Client: Which surface of the target does the binder cover? The target is a type III secretion system chaperone from Erwiniaceae, and the binder is a 90-residue minibinder.

Target: MSTSLSSALIPLFNYLRLTPEVRGDEEAFELVMWSDLSLRLLHYPGNHITFSCLLPFRTADDITTELLWEFLQANLMNEDFPPIVLAASANSNEIVVWSRLPMNAADPQALIALYENIAFYTHALGQRLGIISQRLPDEVGA

Starting binder: MELLKNMLREFIDRVDRGEEVSFDYIQYVMIYVRHFAKEIEAMGEERLARYASSFIELYENLEELDEEKIERFKSLAEEMLKLIEEVEAR

A model of the two together, with the target as the first chain:
Amino acid sequence: MSTSLSSALIPLFNYLRLTPEVRGDEEAFELVMWSDLSLRLLHYPGNHITFSCLLPFRTADDITTELLWEFLQANLMNEDFPPIVLAASANSNEIVVWSRLPMNAADPQALIALYENIAFYTHALGQRLGIISQRLPDEVGA
Amino acid sequence: MELLKNMLREFIDRVDRGEEVSFDYIQYVMIYVRHFAKEIEAMGEERLARYASSFIELYENLEELDEEKIERFKSLAEEMLKLIEEVEAR
Repeated sequence: MSTSLSSALIPLFNYLRLTPEVRGDEEAFELVMWSDLSLRLLHYPGNHITFSCLLPFRTADDITTELLWEFLQANLMNEDFPPIVLAASANSNEIVVWSRLPMNAADPQALIALYENIAFYTHALGQRLGIISQRLPDEVGA
Repeated sequence: MELLKNMLREFIDRVDRGEEVSFDYIQYVMIYVRHFAKEIEAMGEERLARYASSFIELYENLEELDEEKIERFKSLAEEMLKLIEEVEAR
């Protein structure tokens, strides 16, 4: 392990205006995004950083053939790097949104761009699946 | 593009209602604007592309979020939404 996860993530923490306590030997971090979804940042596999977010849905009925087709279309190769993968969990009612960046490609711009893409897709999908609260203050008539 | 329009509408509505707007919320609005930046350029309306770039630049230079900055973000969001709807209506 030539570069620590915490050192590699400093530009992302600065972008998010976070000052987490760092020991230097962490193999994982967990961030709560504005959407209230948790983003896991893993030093796994080897010399990579994996971004992972789980989107639970309540029943299998929420996953229609039409929605599955939309997921396949969202996985279509595009100009974004690295690609973001939408996958179904094997063991639970969860959509897994993940991506991976080699440590040697994890410059500040790459980290921030990947975070922004993950944040966008997970928020949009969370709203599409009905699991993200959109406007709580708006609902109370503020 | 519908996702962007909905995000912009929600942002404008929250500001008009006087609801608190956090830095994290503005970041998410900016994330949506940046996500659609290439689609915006492809629409061919130069003013729209400039408003989107201005929104992103305002966010990137943001040190403190205050009422003046929120009103500037809102104004840019309004102009973007107006032009998006105009281009789509032709």

Consultant: It covers a helical face bearing the target's Phe120 and His123, flanked by Trp34 and charged loop residues, mainly using its own second helix. All structures and outcomes here come from computation rather than experiment.

Client: What does Tyr28Leu + Tyr32Ala do to the starting binder?

Consultant: The modelled interaction gets much weaker, and no reliable pose emerges. Tyr28 lay against the target's Trp34, Ala119 and His123, while Tyr32 covered Phe120 and hydrogen-bonded to His123. Removing both rings probably hollows out the interface.

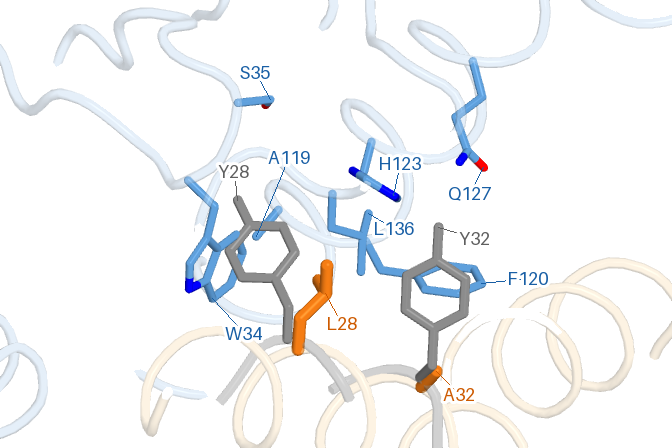
Tyr28Leu + Tyr32Ala near the target's Trp34, Phe120 and His123, with old side chains gray, new ones orange and target residues blue. In every panel, a dashed line is a polar contact in that particular model; the discussion ignores those that don't recur across predictions.

Client: And Asp13Phe, in the first helix?

Consultant: It strengthens the modelled interaction and becomes the running best. Aspartate had no lasting contact, whereas phenylalanine reaches the target's Val140, plausibly adding nonpolar burial.

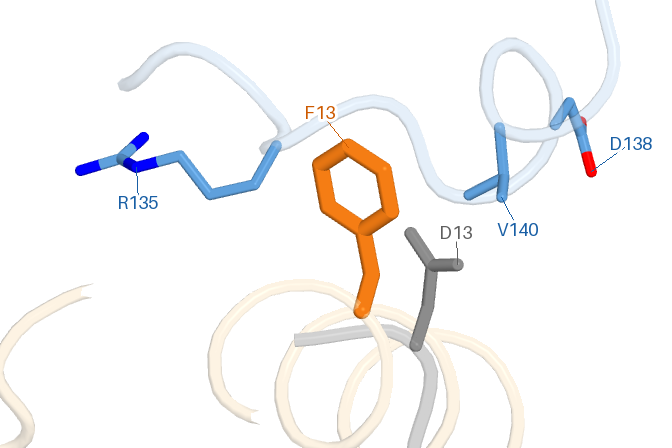
Asp13Phe near the target's Arg135, Asp138 and Val140.

Client: What about His35Arg, in the second helix?

Consultant: The modelled interaction is about the same, so it is not kept. Arginine preserves histidine's packing on the target's Phe120 and Tyr121, adding a salt bridge to Asp80 and hydrogen bonds to Asn117 and Tyr121. The contacts don't explain why this brings no gain.

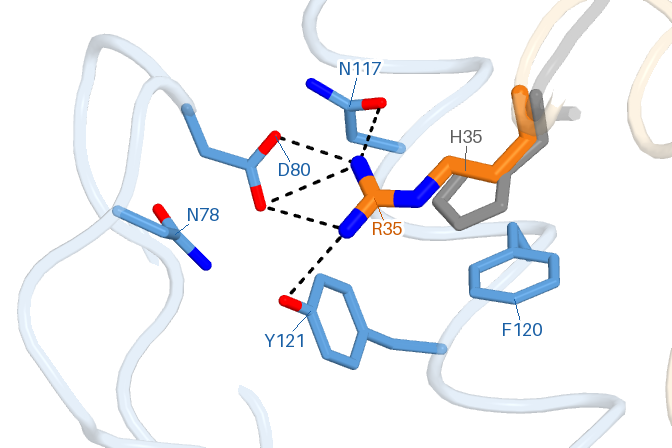
His35Arg near the target's Asp80, Asn117, Phe120 and Tyr121.

Client: How does Arg14Trp + His35Val fare?

Consultant: The modelled interaction becomes far weaker, with no dependable pose. The binder's Arg14 rested on the target's Trp34, and His35 on Phe120 and Tyr121. Tryptophan may be too bulky or valine too short.

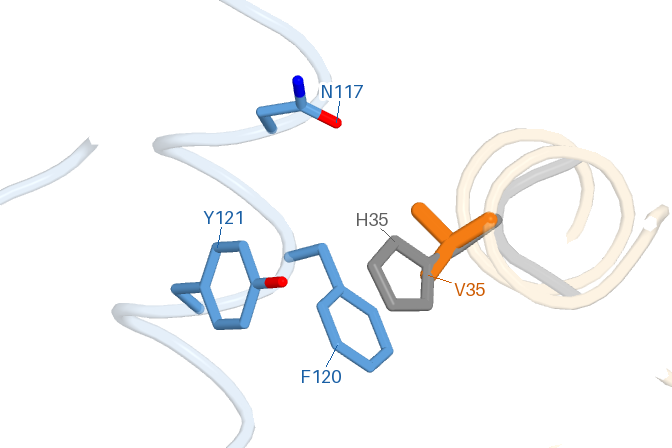
His35Val, overlaid on the earlier pose, near the target's Asn117, Phe120 and Tyr121.

Client: Ile31Tyr + Glu63Asp?

Consultant: Much weaker in the model, which cannot place the binder with confidence. Ile31 fitted against the target's Glu116 and Phe120, where tyrosine could be crowded. Loop residue Glu63 bonded to the target's Arg17 through its backbone, which aspartate could also do, so I suspect the tyrosine.

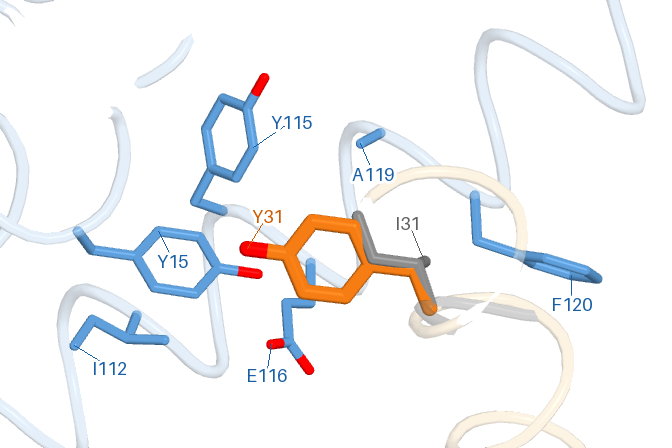
Ile31Tyr, overlaid on the earlier pose, near the target's Tyr115, Glu116 and Phe120.

Client: Does Glu45Asp matter?

Consultant: The modelled interaction is essentially unchanged, and the running best stands. Neither acid at this loop position keeps in touch with the target.

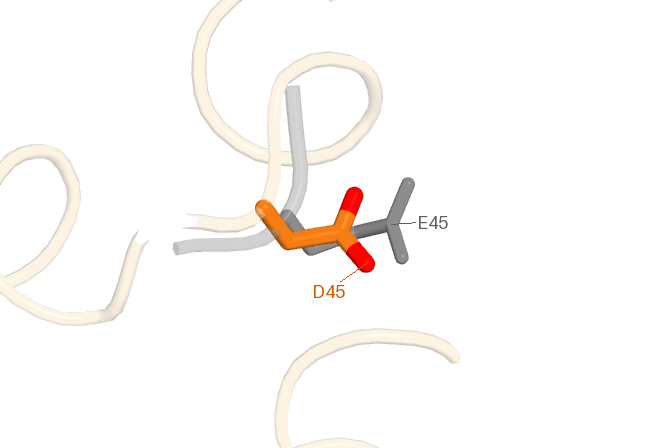
Glu45Asp, with no target residue close enough to draw.

Client: What happens with Ser22Pro + Tyr28Leu?

Consultant: The modelled interaction gets stronger, and both replacements carry forward. Leucine still meets the target's Trp34 and His123, though not Ala119. Loop residue Ser22 only grazed Trp34, and proline makes no steady contact in this design. The binder's Glu10 leaves Arg135 for Leu136 and a hydrogen bond to Gln127, Phe13 gains Leu136, and Arg14 escapes Arg135's like charge.

Neither replacement can take sole credit. Since leucine is tolerated here, Tyr32Ala probably caused the earlier loss.

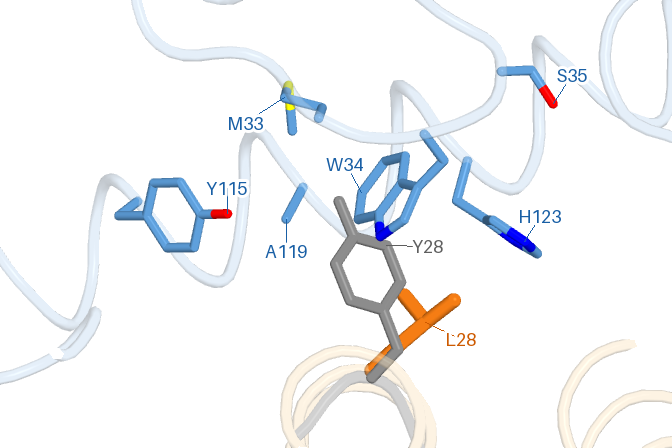
Tyr28Leu near the target's Trp34, Ala119 and His123.

Client: And Glu10Leu + Arg17Asp, both in the binder's first helix?

Consultant: They weaken the modelled interaction greatly. Leucine keeps the packing on the target's Gln134 and Leu136 but cannot make glutamate's hydrogen bonds to Gln127 and Gln134. Aspartate removes a like charge near the target's Arg135 without forming a contact, and the binder's Phe13 loses Arg135. The missing bonds may matter, but neither replacement is isolated.

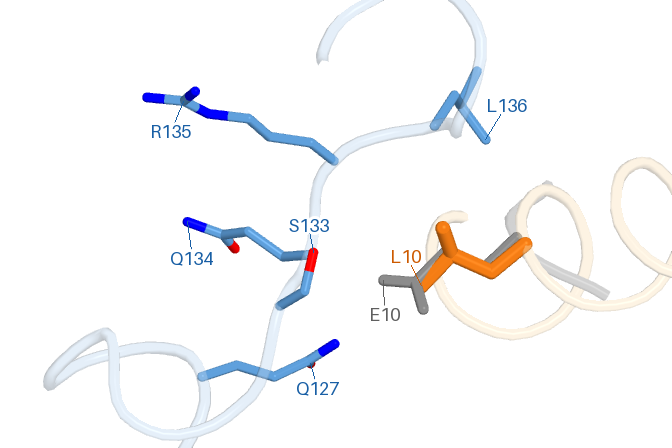
Glu10Leu near the target's Gln127, Gln134 and Leu136.

Client: What does Leu28Arg do?

Consultant: The modelled interaction is far weaker and the pose becomes uncertain. The space by the target's Trp34 and His123 accepts tyrosine or leucine, so burying a charge there is probably costly.

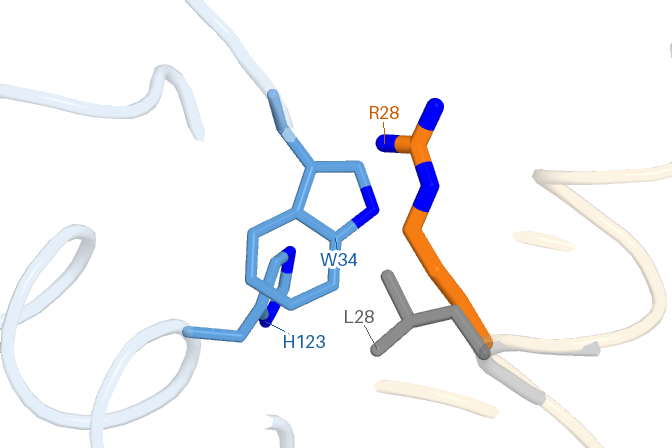
Leu28Arg, overlaid on the earlier pose, near the target's Trp34 and His123.

Client: Met7Ser, in the first helix?

Consultant: This weakens the modelled interaction. Methionine only brushed the target's His123, and serine loses even that, although the binder's Glu10 gains a hydrogen bond to Arg135's backbone. Methionine may support the binder's own packing; the contacts alone say little.

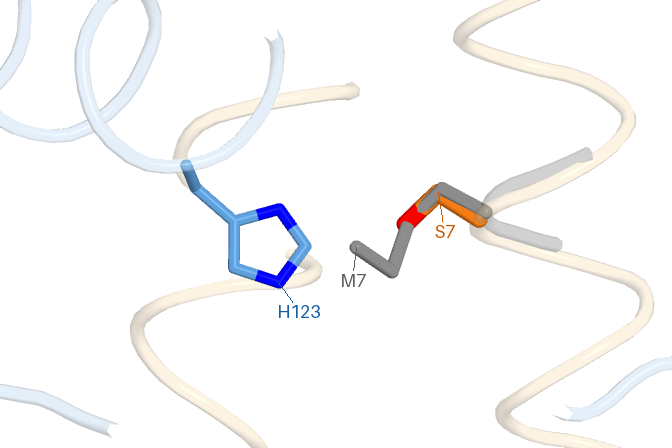
Met7Ser near the target's His123.

Client: What about the charge reversal Glu85Lys?

Consultant: It makes no real difference to the modelled interaction and is dropped. This fourth-helix position has no lasting target contact with either charge.

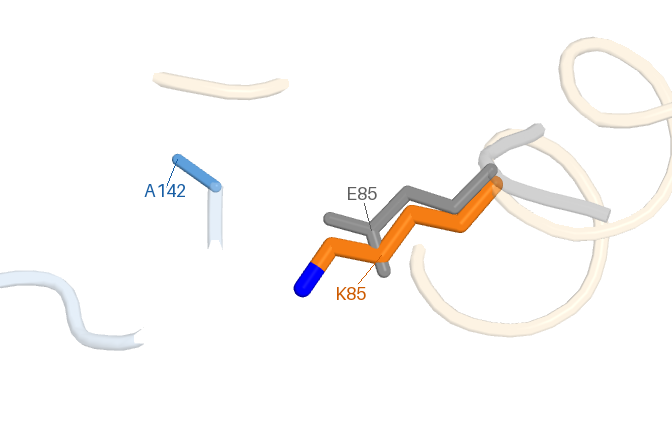
Glu85Lys near the target's Ala142.

Client: How about His35Arg + Glu63Asp?

Consultant: Together they make the modelled interaction stronger, giving a new running best. Arginine again adds links to the target's Asp80, Asn117 and Tyr121 to histidine's aromatic packing. Asp63 retains the backbone bond to the target's Arg17, and the binder's Leu3 gains Phe120 and Ala124. His35Arg alone was neutral in an earlier background, so the gain could reflect the pairing or the intervening replacements.

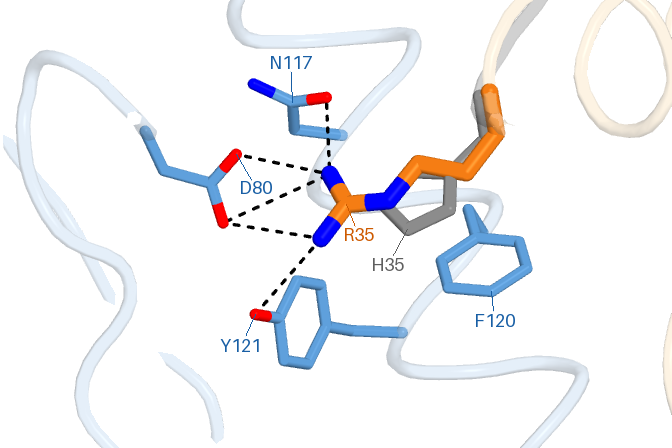
His35Arg near the target's Asp80, Asn117, Phe120 and Tyr121.

Client: And Glu10Ala + Arg35Gln?

Consultant: The modelled interaction gets much weaker. Alanine keeps the target's Gln134 but loses Gln127 and Leu136. Glutamine keeps Phe120 but loses Asp80, Asn117 and Tyr121. The binder's Leu3, Arg9 and Arg14 also shed contacts. Losing polar anchors on both helices probably loosens the fit.

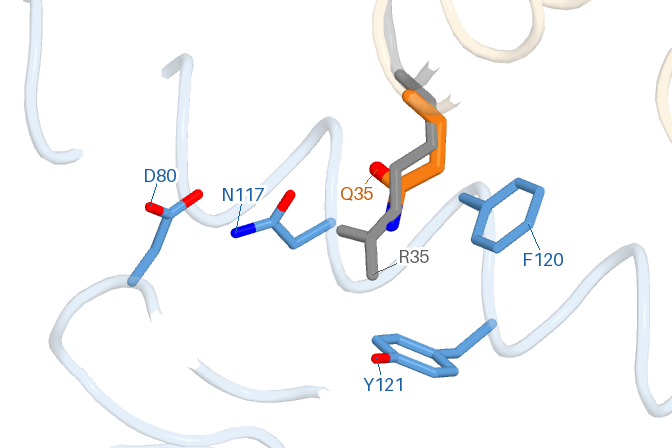
Arg35Gln near the target's Asp80, Asn117, Phe120 and Tyr121.

Client: What follows from Tyr32His?

Consultant: A weaker modelled interaction. Histidine still lies against the target's Phe120 and His123, but tyrosine's hydrogen bonds to His123 and the Ala124 backbone vanish. The longer reach of the hydroxyl-bearing ring seems to matter.

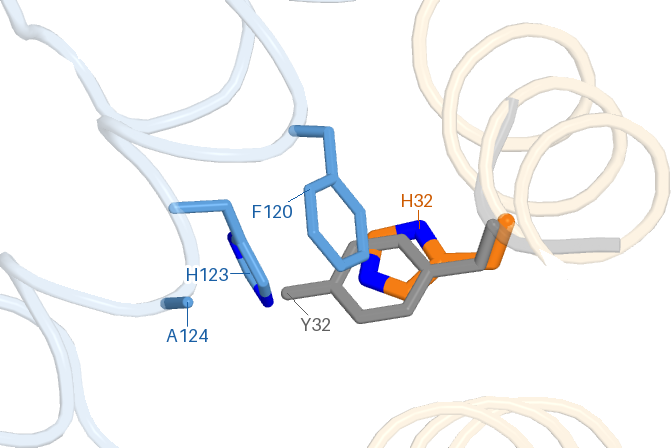
Tyr32His near the target's Phe120, His123 and Ala124.

Client: Leu3Phe, near the binder's amino terminus?

Consultant: The modelled interaction holds level, so leucine stays. Both side chains touch the target's Phe120 and Ala124, suggesting either supplies enough nonpolar surface.

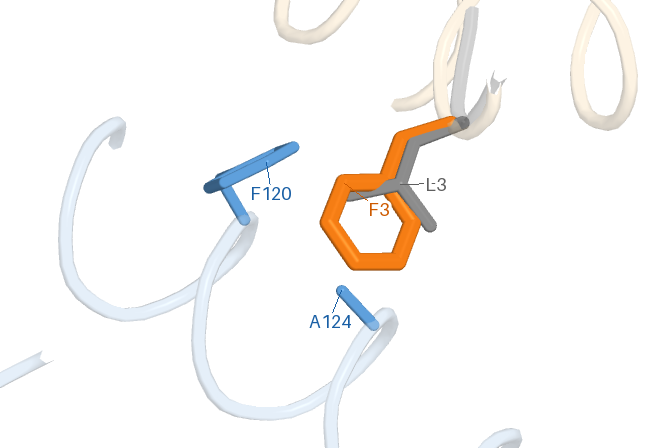
Leu3Phe near the target's Phe120 and Ala124.

Client: And Tyr59Phe, in the third helix?

Consultant: Again the modelled interaction hardly moves, and tyrosine remains. Either ring merely skims the target's Tyr15, so the hydroxyl appears dispensable.

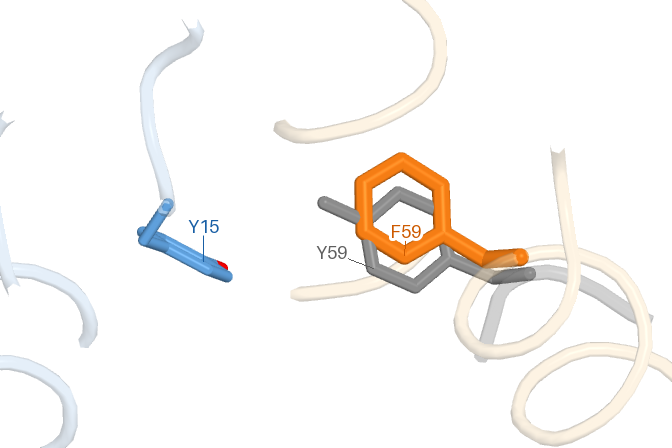
Tyr59Phe near the target's Tyr15.

Client: What does Phe23Gln + Phe36Leu do?

Consultant: It leaves the modelled interaction far weaker. These second-helix rings lay against the target's Arg17 and Phe120 respectively, and their replacements scarcely reach them. The binder's Gln27 gains a hydrogen bond to Tyr15, but Leu3 loses Phe120, and Arg14 and Pro22 lose Trp34. Flat aromatic faces probably suit these partners, though the two losses cannot be separated.

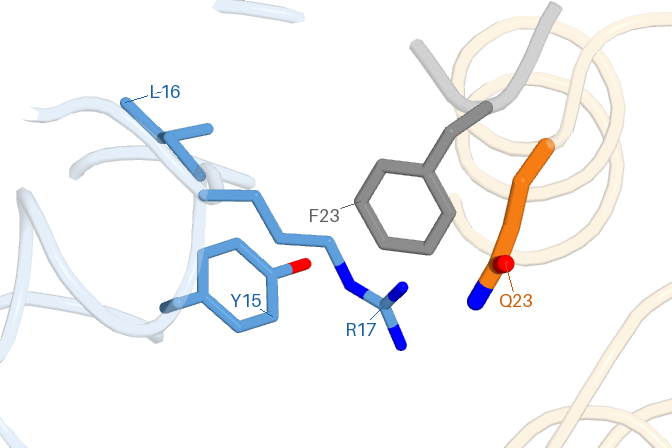
Phe23Gln near the target's Tyr15, Leu16 and Arg17.

Client: And Phe23Glu + Leu28Asn?

Consultant: The modelled interaction weakens sharply, with no trustworthy pose. Glutamate might in principle pair with the target's Arg17, but it removes the ring that rested there, while asparagine puts a polar group by Trp34 and His123. Lost hydrophobic packing is the likely cause.

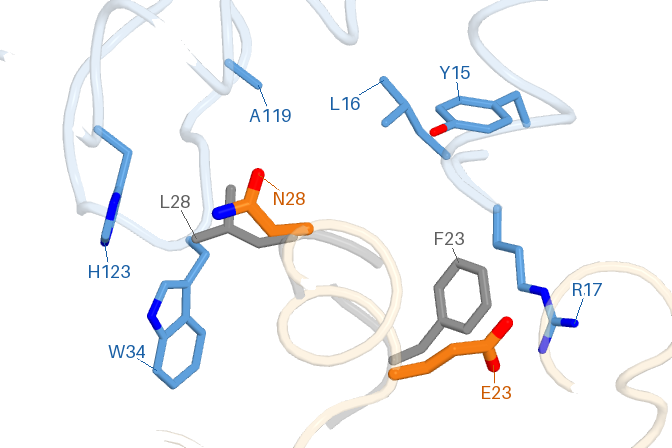
Phe23Glu + Leu28Asn, overlaid on the earlier pose, near the target's Arg17, Trp34 and His123.

Client: Which design comes out best overall?

Consultant: The one carrying Asp13Phe + Ser22Pro + Tyr28Leu + His35Arg + Glu63Asp. Its modelled interaction is much stronger than the starting binder's, and its interface is confidently predicted.

Final binder: MELLKNMLREFIFRVDRGEEVPFDYIQLVMIYVRRFAKEIEAMGEERLARYASSFIELYENLDELDEEKIERFKSLAEEMLKLIEEVEAR

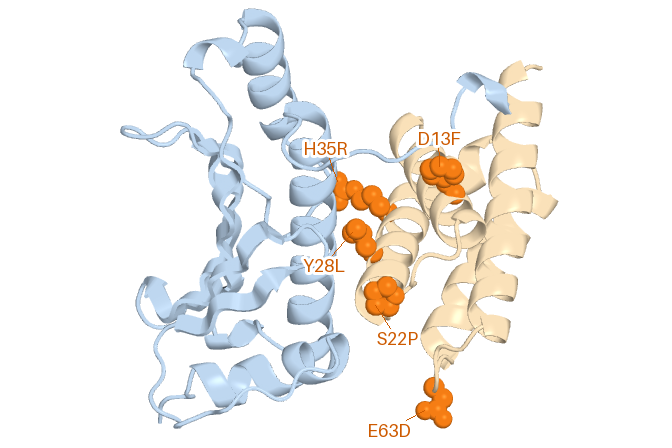
The final complex, with the target pale blue, the binder pale orange and side chains that differ from the start as orange spheres.

Client: So what does this target want from a binder?

Consultant: The predictions favor a hydrophobic second helix: leucine at binder position 28 against the target's Trp34 and His123, isoleucine at 31 and phenylalanine at 36 against Phe120, and phenylalanine at 23 against the target's Arg17. At 32 they favor tyrosine, which both packs and hydrogen-bonds. On the first helix, the binder's Phe13 covers the target's Arg135, Leu136 and Pro137, and position 3 accepts leucine or phenylalanine.

Around that core, the preferred design pairs its Arg34, Arg35 and Lys38 with the target's Glu116, Asp80 and Glu79 respectively, and its Glu10 with Gln127. The predictions argue against a charge at 28 and against shrinking Tyr32 or Met7. On the less certain evidence of paired replacements, they also discourage polar residues at 23, extra bulk at 31 and removing the polar anchors at 10 and 35.